# Side-chain replacements in a nanobody against a chitin-binding domain protein

The target was a chitin-binding type-4 domain-containing protein from Pancrustacea.

Target sequence: MSYTQCLIVLLSINIRNWQVEAHGRLLEPPMRASIWRFPEFDHLNPPVEYDDDAFWCGNMVTQHNQNGGKCGVCGDNWADKAPRSHEDGGTYGKGIIVRNYTAGQVIPIKVELTGAHDGYFEYRICPRNSRSDPETEECFKKNILHHADGSGTKQPASRRKGLYVTKLKLPFTIKCTRCVLQWHYLTGNNWGNCGNGTNAVGCGPQETFRGCADIGIY

Starting nanobody, numbered sequentially along the chain: EVQLVESGGGLVQPGGSLRLSCAASGFTFSDYADHWVRQAPGKGLEWIGRIKSDGSIRYAPSLKSLVTISRDNSKNTLYLQMNSLRAEDTATYYCVRLEYLGGIYFHDHWGQGTTVTVSS

The two are predicted to dock like this:
């Protein structure tokens, strides 16, 4: 029986579709695709997205083989036409501010992993005050947030599914009425070339997940 | 063990009506939201609507006039009434129960689905 597919019951091993891929979502602050999960936003009739844990840049092949490693800033396929679905102006980018903070505030963060593949999370902020301000890779990369406990900018992930929590210290120098907080997950379970003559787990291309939340900082 | 089992699917003629059921069992939590979701062949998931444990209902705007969601708490059963069915309503229909915990609906519990075919 060539139904190796059959152990999963599906017959064609589209192995990359059936491999246990990392999956996750930013729940605090609520990311654009997940605000429908929060009763506080029901009156705004936000769009419902059950695959809100699947923003992996299209998939690993799409990100790395087709798009040169690039990913939409909010986890969309880079090749999609801007504004992409999870970017401002897209299907889920409705401009709903989900949280308001004070500059310098320590804020709680919750991420749910429904598929966990080691690696780490990083959190970035793109300060914006209008819909015309850029929402770009460069904007996010300028402002990598630090954990309030002093442990740095990376939050380790493991193979454990479930809720991951941390606290971030917002810089005193960032105030914005339409800031975007990016959750960035780089997995660490794929074998690859380290570029120094060795190969190891966590080297080379890895899966990327991203989620974007609209917040105010005053 | 938590389970959701959909039933009532089948073949129906265009313009017809159909009532789907979703029987829920094994749940230990009392705060939740029940959703109806469908997936047409080769398409993504489409949200139909939801009913919370408090009875409040919301529908997808495009389907609001075509469907009715209800629940019988004594039978722990969710219903979807569909009217004026069209070929584009052909899909597998799922019920999904989300636990309400810490201010959030998550821990999505899916049924296996029931298939509706709208064809002459």
């Amino acid at each position: 029986m060539s139904y190796t597919q059959c152990l999963i019951v599906l017959l064609s091993i589209n192995i990359r579709n059936w491999q246990v891929e990392a999956h996750g979502r930013l729940l605090e602050p609520p990311m654009r695709a997940s605000i429908w999960r929060f009763p506080e936003f029901d009156h705004l009739n936000p769009p419902v997205e059950y695959d809100d844990d699947a923003f992996w840049c299209g998939n690993m092949v799409t990100q790395h083989n087709q798009n040169g490693g690039k990913c939409g800033v909010c986890g969309d396929n880079w090749a999609d036409k801007a504004p992409r679905s999870h970017e401002d102006g897209g299907t889920y980018g409705k401009g709903i501010i989900v949280r308001n903070y004070t500059a310098g505030q320590v804020i709680p963060i919750k991420v749910e992993l429904t598929g966990a593949h080691d690696g780490y999370f990083e959190y970035r902020i793109c300060p914006r005050n209008s819909r015309s301000d850029p929402e770009t890779e460069e904007c996010f990369k300028k402002n990598i947030l630090h954990h309030a406990d002093g442990s740095g900018t990376k939050q380790p992930a493991s193979r454990r599914k479930g809720l991951y929590v941390t606290k971030l210290k917002l810089p005193f120098t960032i105030k914005c009425t339409r800031c975007v907080l990016q959750w960035h997950y780089l997995t660490g379970n794929n074998w690859g070339n380290c570029g120094n003559g060795t190969n190891a787990v966590g080297c080379g291309p890895q899966e990327t997940f991203r989620g974007c939340a609209d917040i105010g900082i005053y | 063990e938590v389970q959701l089992v959909e039933s009532g699917g089948g073949l129906v003629q265009p313009g017809g009506s159909l009532r789907l059921s979703c029987a829920a069992s094994g749940f230990t939590f009392s705060d939740y939201a029940d959703h109806w979701v469908r997936q047409a062949p080769g398409k993504g998931l489409e949200w139909i609507g939801r009913i919370k444990s408090d009875g409040s209902i919301r529908y997808a705007p495009s389907l609001k006039s075509l469907v009715t969601i209800s629940r019988d708490n004594s039978k722990n059963t969710l219903y979807l009434q569909m009217n004026s069915l069209r070929a584009e309503d052909t899909a597998t229909y799922y019920c999904v129960r989300l636990e309400y915990l810490g201010g959030i609906y998550f821990h999505d519990h899916w049924g296996q689905g029931t298939t509706v075919t709208v064809s002459s």

All structures and binding outcomes described here came from computation, and none was measured.

## The CDR3 loop

Round 1 made two replacements in the nanobody's CDR3, E99V and H107R, and the variant was far inferior to the starting design by the score. Glu99 had held no steady contact with the target, and His107 had only grazed the target's Glu112. The variant could not be placed reliably on the target, and those sparse contacts did not explain why. Removing an acid and adding an arginine made the loop more positive, which may have altered its shape or sat poorly near the target's Arg37. The starting design remained the running best.

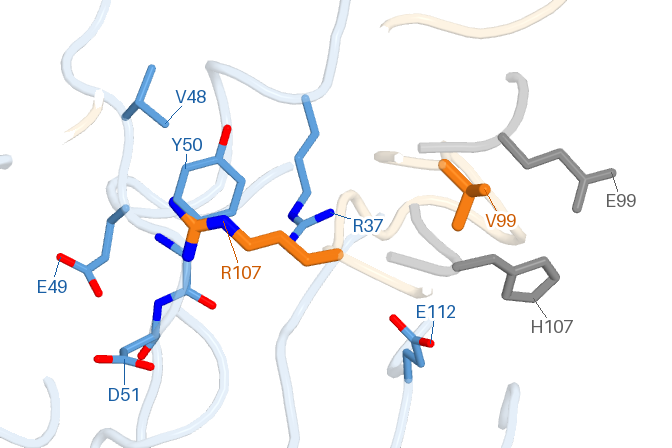
E99V and H107R overlaid on the earlier pose near target Arg37, Tyr50 and Glu112, with old side chains in gray, new ones in orange and target residues in blue. In every panel, a dashed line is a polar contact in that particular model; a bond that most other predictions lack is treated as absent in the text.

Round 2 put aspartates into the same loop with I104D and Y105D, and the predicted effect was strongly negative. Ile104 had rested against the target's Leu27 and Phe38. Tyr105 had lain against target Arg37 and Pro39, while its main chain hydrogen-bonded to Arg37. No credible complex emerged for the variant. Short, charged side chains probably could not cover this largely nonpolar patch, and burying them would have meant stripping away their water.

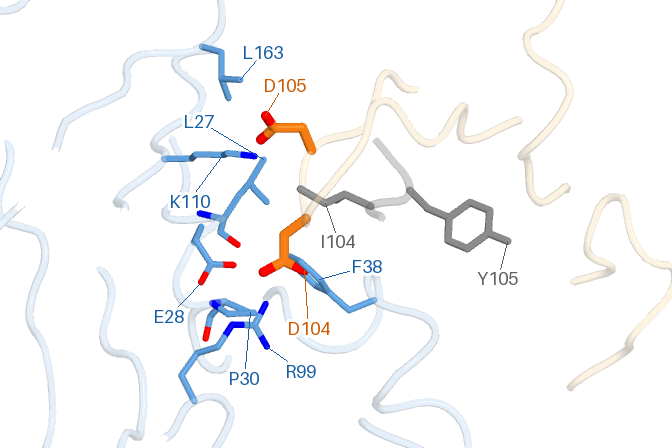
I104D and Y105D overlaid on the earlier pose, with target residues including Leu27, Phe38 and Lys110.

## Position 58 in CDR2, with sites in CDR1 and CDR3

Round 3 combined R58K in CDR2 with G103E in CDR3, giving what was expected to be a much weaker binder. Arg58 had formed a salt bridge with the target's Asp42 and leaned on its Asn45, while Gly103 had brushed target Arg37, Phe38 and Pro39. The variant's position was too uncertain to assign new contacts. Lysine kept the charge with a shorter reach, and glutamate added bulk and charge where the loop had no side chain, so either could have contributed.

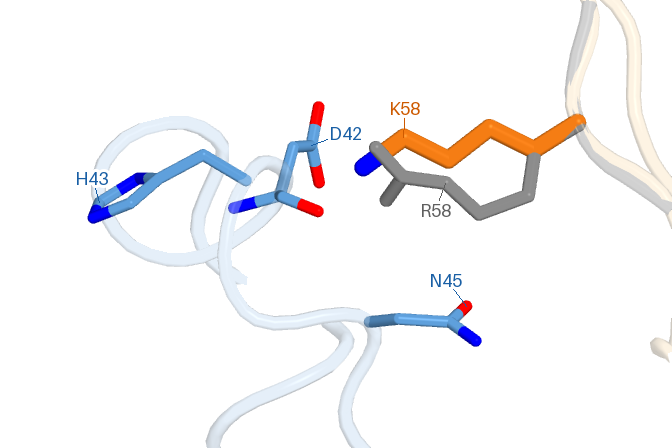
R58K overlaid on the earlier pose beside target Asp42, His43 and Asn45.

In round 4, H35W in CDR1 came with R58Q, and the modelled interaction got much weaker. His35 had sat against the target's Trp36 and Tyr50 and hydrogen-bonded to Tyr50. Again there was no dependable binding geometry. Tryptophan may have been too large for that aromatic site, and neutral glutamine could not keep the salt bridge to target Asp42.

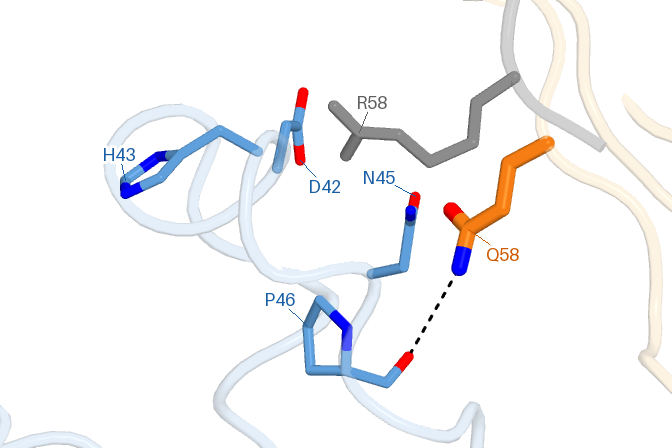
R58Q with target Asp42, His43, Asn45 and Pro46.

Round 5 paired R58F with G102E in CDR3, and the result was superior by the score. Phe58 lay against the target's Asp42 in place of the old salt bridge, and the binder's Ile104 gained a contact with target Arg37. Neither glycine nor glutamate at 102 touched the target steadily. The binder's Arg50 and Lys52 had already been paired with Asp42, so another positive charge there may have been dispensable, although the round could not separate the two replacements. Both were carried forward in the new running best.

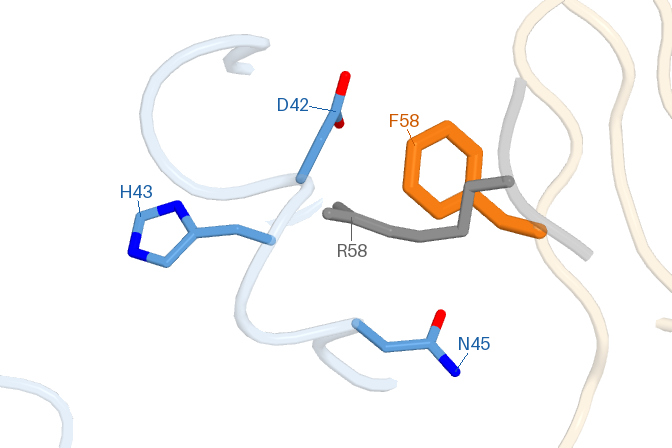
R58F with target Asp42, His43 and Asn45.

Round 6 tried F58R together with Y105D, a combination predicted to be very harmful. It removed the ring that had covered target Asp42 and the one that had covered target Pro39, and no trustworthy arrangement of the two proteins was found. Both variants containing Asp105 had ended this way, which suggested that aspartate suited the position poorly, though it was never tested alone.

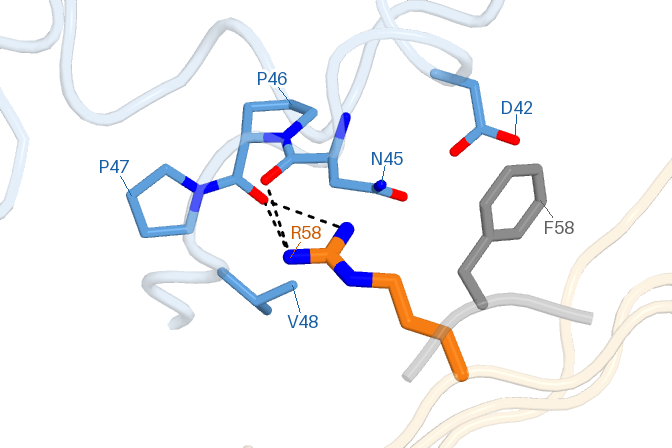
F58R with target Asp42, Asn45, Pro46, Pro47 and Val48.

## The rings around target Pro39

Round 7 made the single CDR3 replacement Y100W, and the predicted effect was negative. Tyr100 had rested on the target's Pro39, and Trp100 did the same. Aromatic rings often pair well with the face of a proline, and the unchanged contact offered no explanation. The larger indole may have fitted the loop less comfortably.

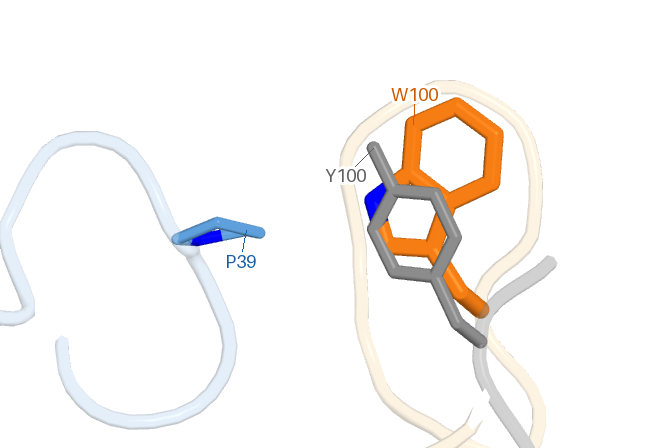
Y100W beside target Pro39.

With Y105F in round 8, the nanobody was expected to be a far weaker binder than the running best. Phe105 kept the main-chain hydrogen bonding to target Arg37 and the contact with Pro39, and it also settled against Arg37. These contacts did not account for so large a loss. Because only the hydroxyl had been removed, that group seemed to matter, perhaps for solvation or loop shape.

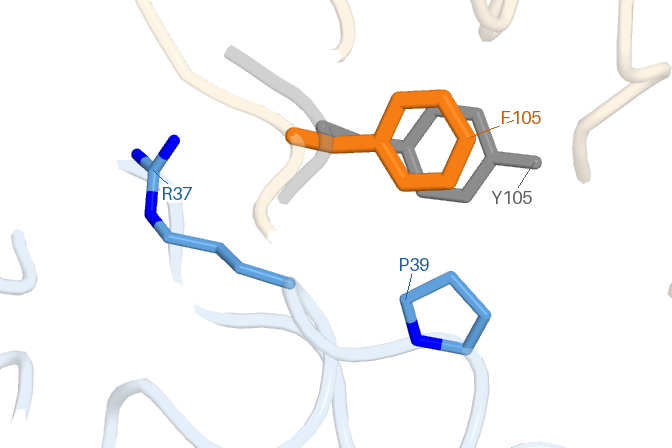
Y105F beside target Arg37 and Pro39.

## The surface from target Trp36 to Tyr50

Round 9 introduced H35F in CDR1, which was far inferior by the score. Phe35 still met the target's Trp36 and Tyr50 and also reached its Val48, but the hydrogen bond to Tyr50 was gone. The nanobody shifted on the target, and its Arg50 gained a hydrogen bond to the backbone of target Trp36. The site appeared to prefer a compact ring with a polar edge over extra nonpolar contact, a reading that also fitted the tryptophan variant in round 4.

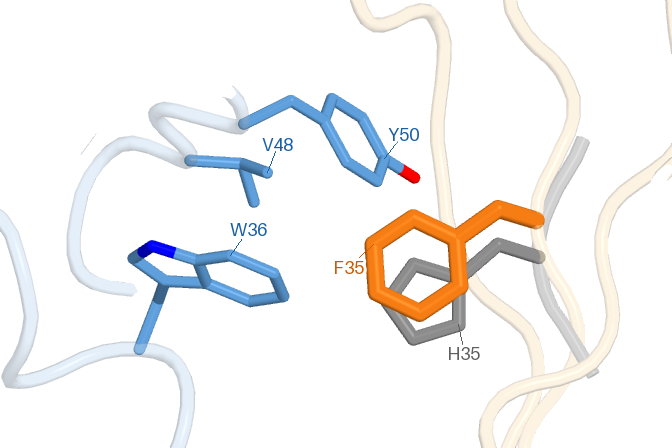
H35F among target Trp36, Val48 and Tyr50.

Round 10 changed CDR2 with Y59E, and the modelled interaction got weaker. The backbone of Tyr59 had hydrogen-bonded to the target's Asn45, whereas Glu59 made no lasting contact. The binder's Ile104 also lost its contact with target Arg37. Glutamate has the same backbone atoms, so the tyrosine ring had probably helped indirectly by holding this stretch in position.

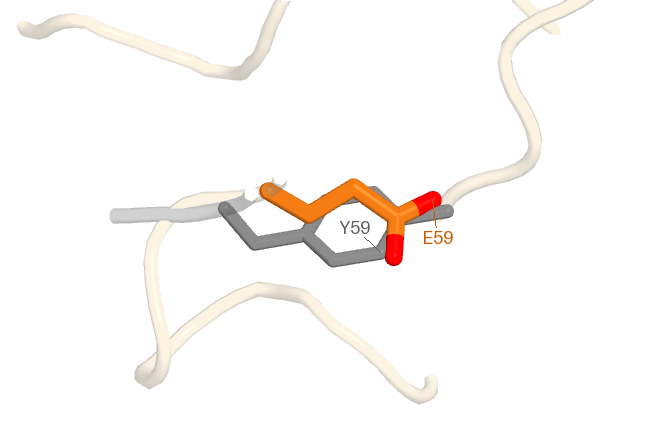
Y59E, with no target residue near enough to be drawn.

The replacement in round 11, L98G in CDR3, was predicted to be very harmful. Leu98 had pressed against the target's Trp36, and with glycine there the nanobody found no convincing placement. Losing the side chain likely left a gap beside the indole and loosened the base of the loop.

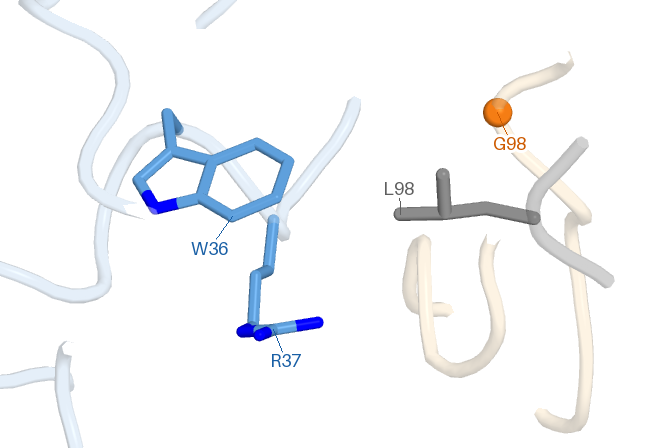
L98G beside target Trp36 and Arg37.

Round 12 brought F58R and G103E together, and the variant was inferior by the score. Where Phe58 had touched target Asp42, Arg58 lay against target Asn45 and hydrogen-bonded to it. Glu103 only skimmed the target's Phe38 and Pro39. The binding position moved, bringing the binder's Leu98 onto target Tyr50, and its Arg50 lost the salt bridge to Asp42. That loss may have contributed, but it could not be assigned to either replacement. The round 5 design stayed the running best.

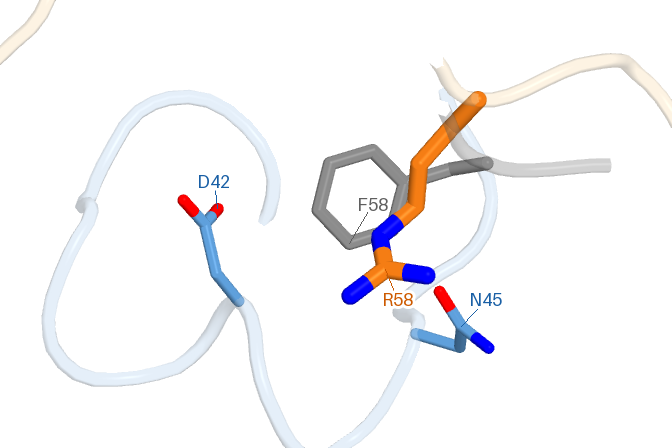
F58R beside target Asp42 and Asn45.

## The patches at target Leu27 and Asp42

Round 13 made Y100F and F106L in CDR3, and the modelled interaction got much stronger. Phe100 sat on the target's Pro39 as tyrosine had. Phe106 had made only glancing contact with target Arg37, whereas Leu106 nestled against target Leu27. A smaller, branched side chain plausibly fitted that nonpolar spot better than a rigid ring, though removing the hydroxyl at 100 could also have contributed. The pair went into the running best together.

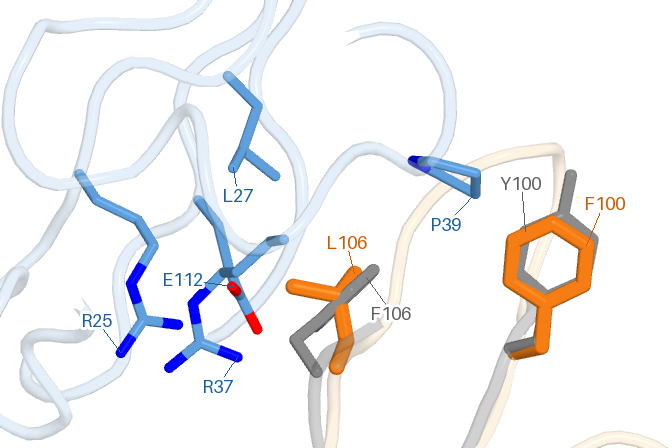
Y100F and F106L, with the earlier binder overlaid on the new pose, near target Arg25, Leu27, Arg37, Pro39 and Glu112.

Round 14 applied F58R and L106F, and the predicted effect was strongly negative. Phe58 had by then been only lightly touching target Asp42, and Arg58 lay against that residue and hydrogen-bonded to its backbone. Phe106 exchanged leucine's close fit on target Leu27 for marginal contacts with Leu27, Arg37 and Glu112. Elsewhere, the binder's Glu102 gained a salt bridge to target Lys110, and its Tyr105 settled against Arg37, yet these gains did not compensate. The result was consistent with a preference for Leu106, Phe58 or both, and both were retained.

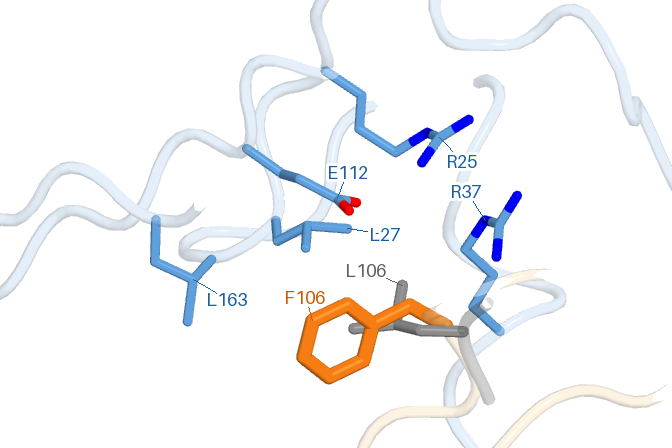
L106F among target Arg25, Leu27, Arg37, Glu112 and Leu163.

Round 15 made K52Y in CDR2, which was predicted to be helpful. Lys52 had formed a salt bridge with the target's Asp42, and Tyr52 both hydrogen-bonded to that aspartate and lay against it. The salt bridge between binder Glu102 and target Lys110 also appeared. With the binder's Arg50 still supplying a countercharge to Asp42, tyrosine probably offered broader contact while keeping a polar link. This variant became the running best.

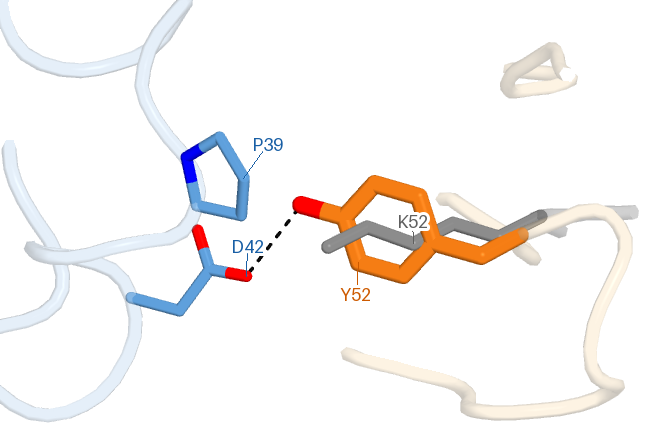
K52Y beside target Pro39 and Asp42.

## The whole interface

The best design overall was the one from round 15, carrying K52Y, R58F, Y100F, G102E and F106L. It was far superior to the starting nanobody by the score, and its interface was predicted with confidence.

Final sequence: EVQLVESGGGLVQPGGSLRLSCAASGFTFSDYADHWVRQAPGKGLEWIGRIYSDGSIFYAPSLKSLVTISRDNSKNTLYLQMNSLRAEDTATYYCVRLEFLEGIYLHDHWGQGTTVTVSS

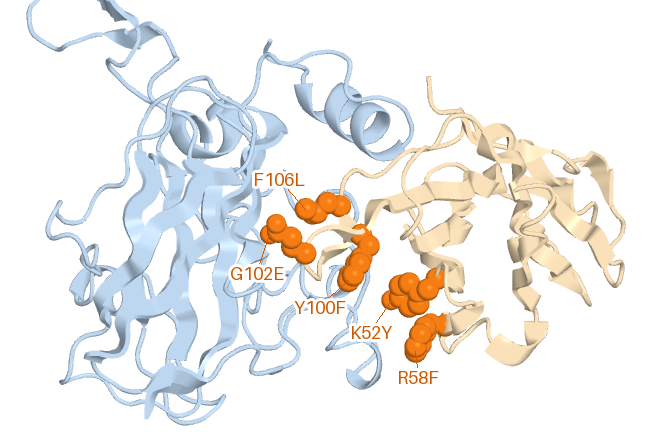
The final complex, with the target in pale blue, the nanobody in pale orange and the side chains that differ from the start as orange spheres.

Around the target's Trp36, Val48 and Tyr50, the predictions favored a compact, hydrogen-bonding histidine at binder position 35 and a nonpolar side chain at 98, supported by the unchanged framework residues Val37, Trp47 and Trp110. At target Asp42, they favored the charge of the binder's Arg50 accompanied by aromatic rings at 52 and 58.

In CDR3, the favored arrangement placed Phe100 and Tyr105 on target Pro39, with aliphatic Ile104 and Leu106 on target Leu27 and the isoleucine also reaching Phe38. The binder's Tyr105 backbone and Asp108 held target Arg37, while its Glu102 paired with target Lys110. The gains involving 58, 100, 102 and 106 all came from paired replacements, so their individual shares remained uncertain.

The predictions argued against larger rings at 35 or 100, glycine at 98, glutamate at 59 and loss of the Tyr105 hydroxyl. Less directly, they also disfavored acidic side chains at 103 to 105. On the whole they favored closely fitting nonpolar and aromatic side chains, with charges placed where the target offered an opposite partner.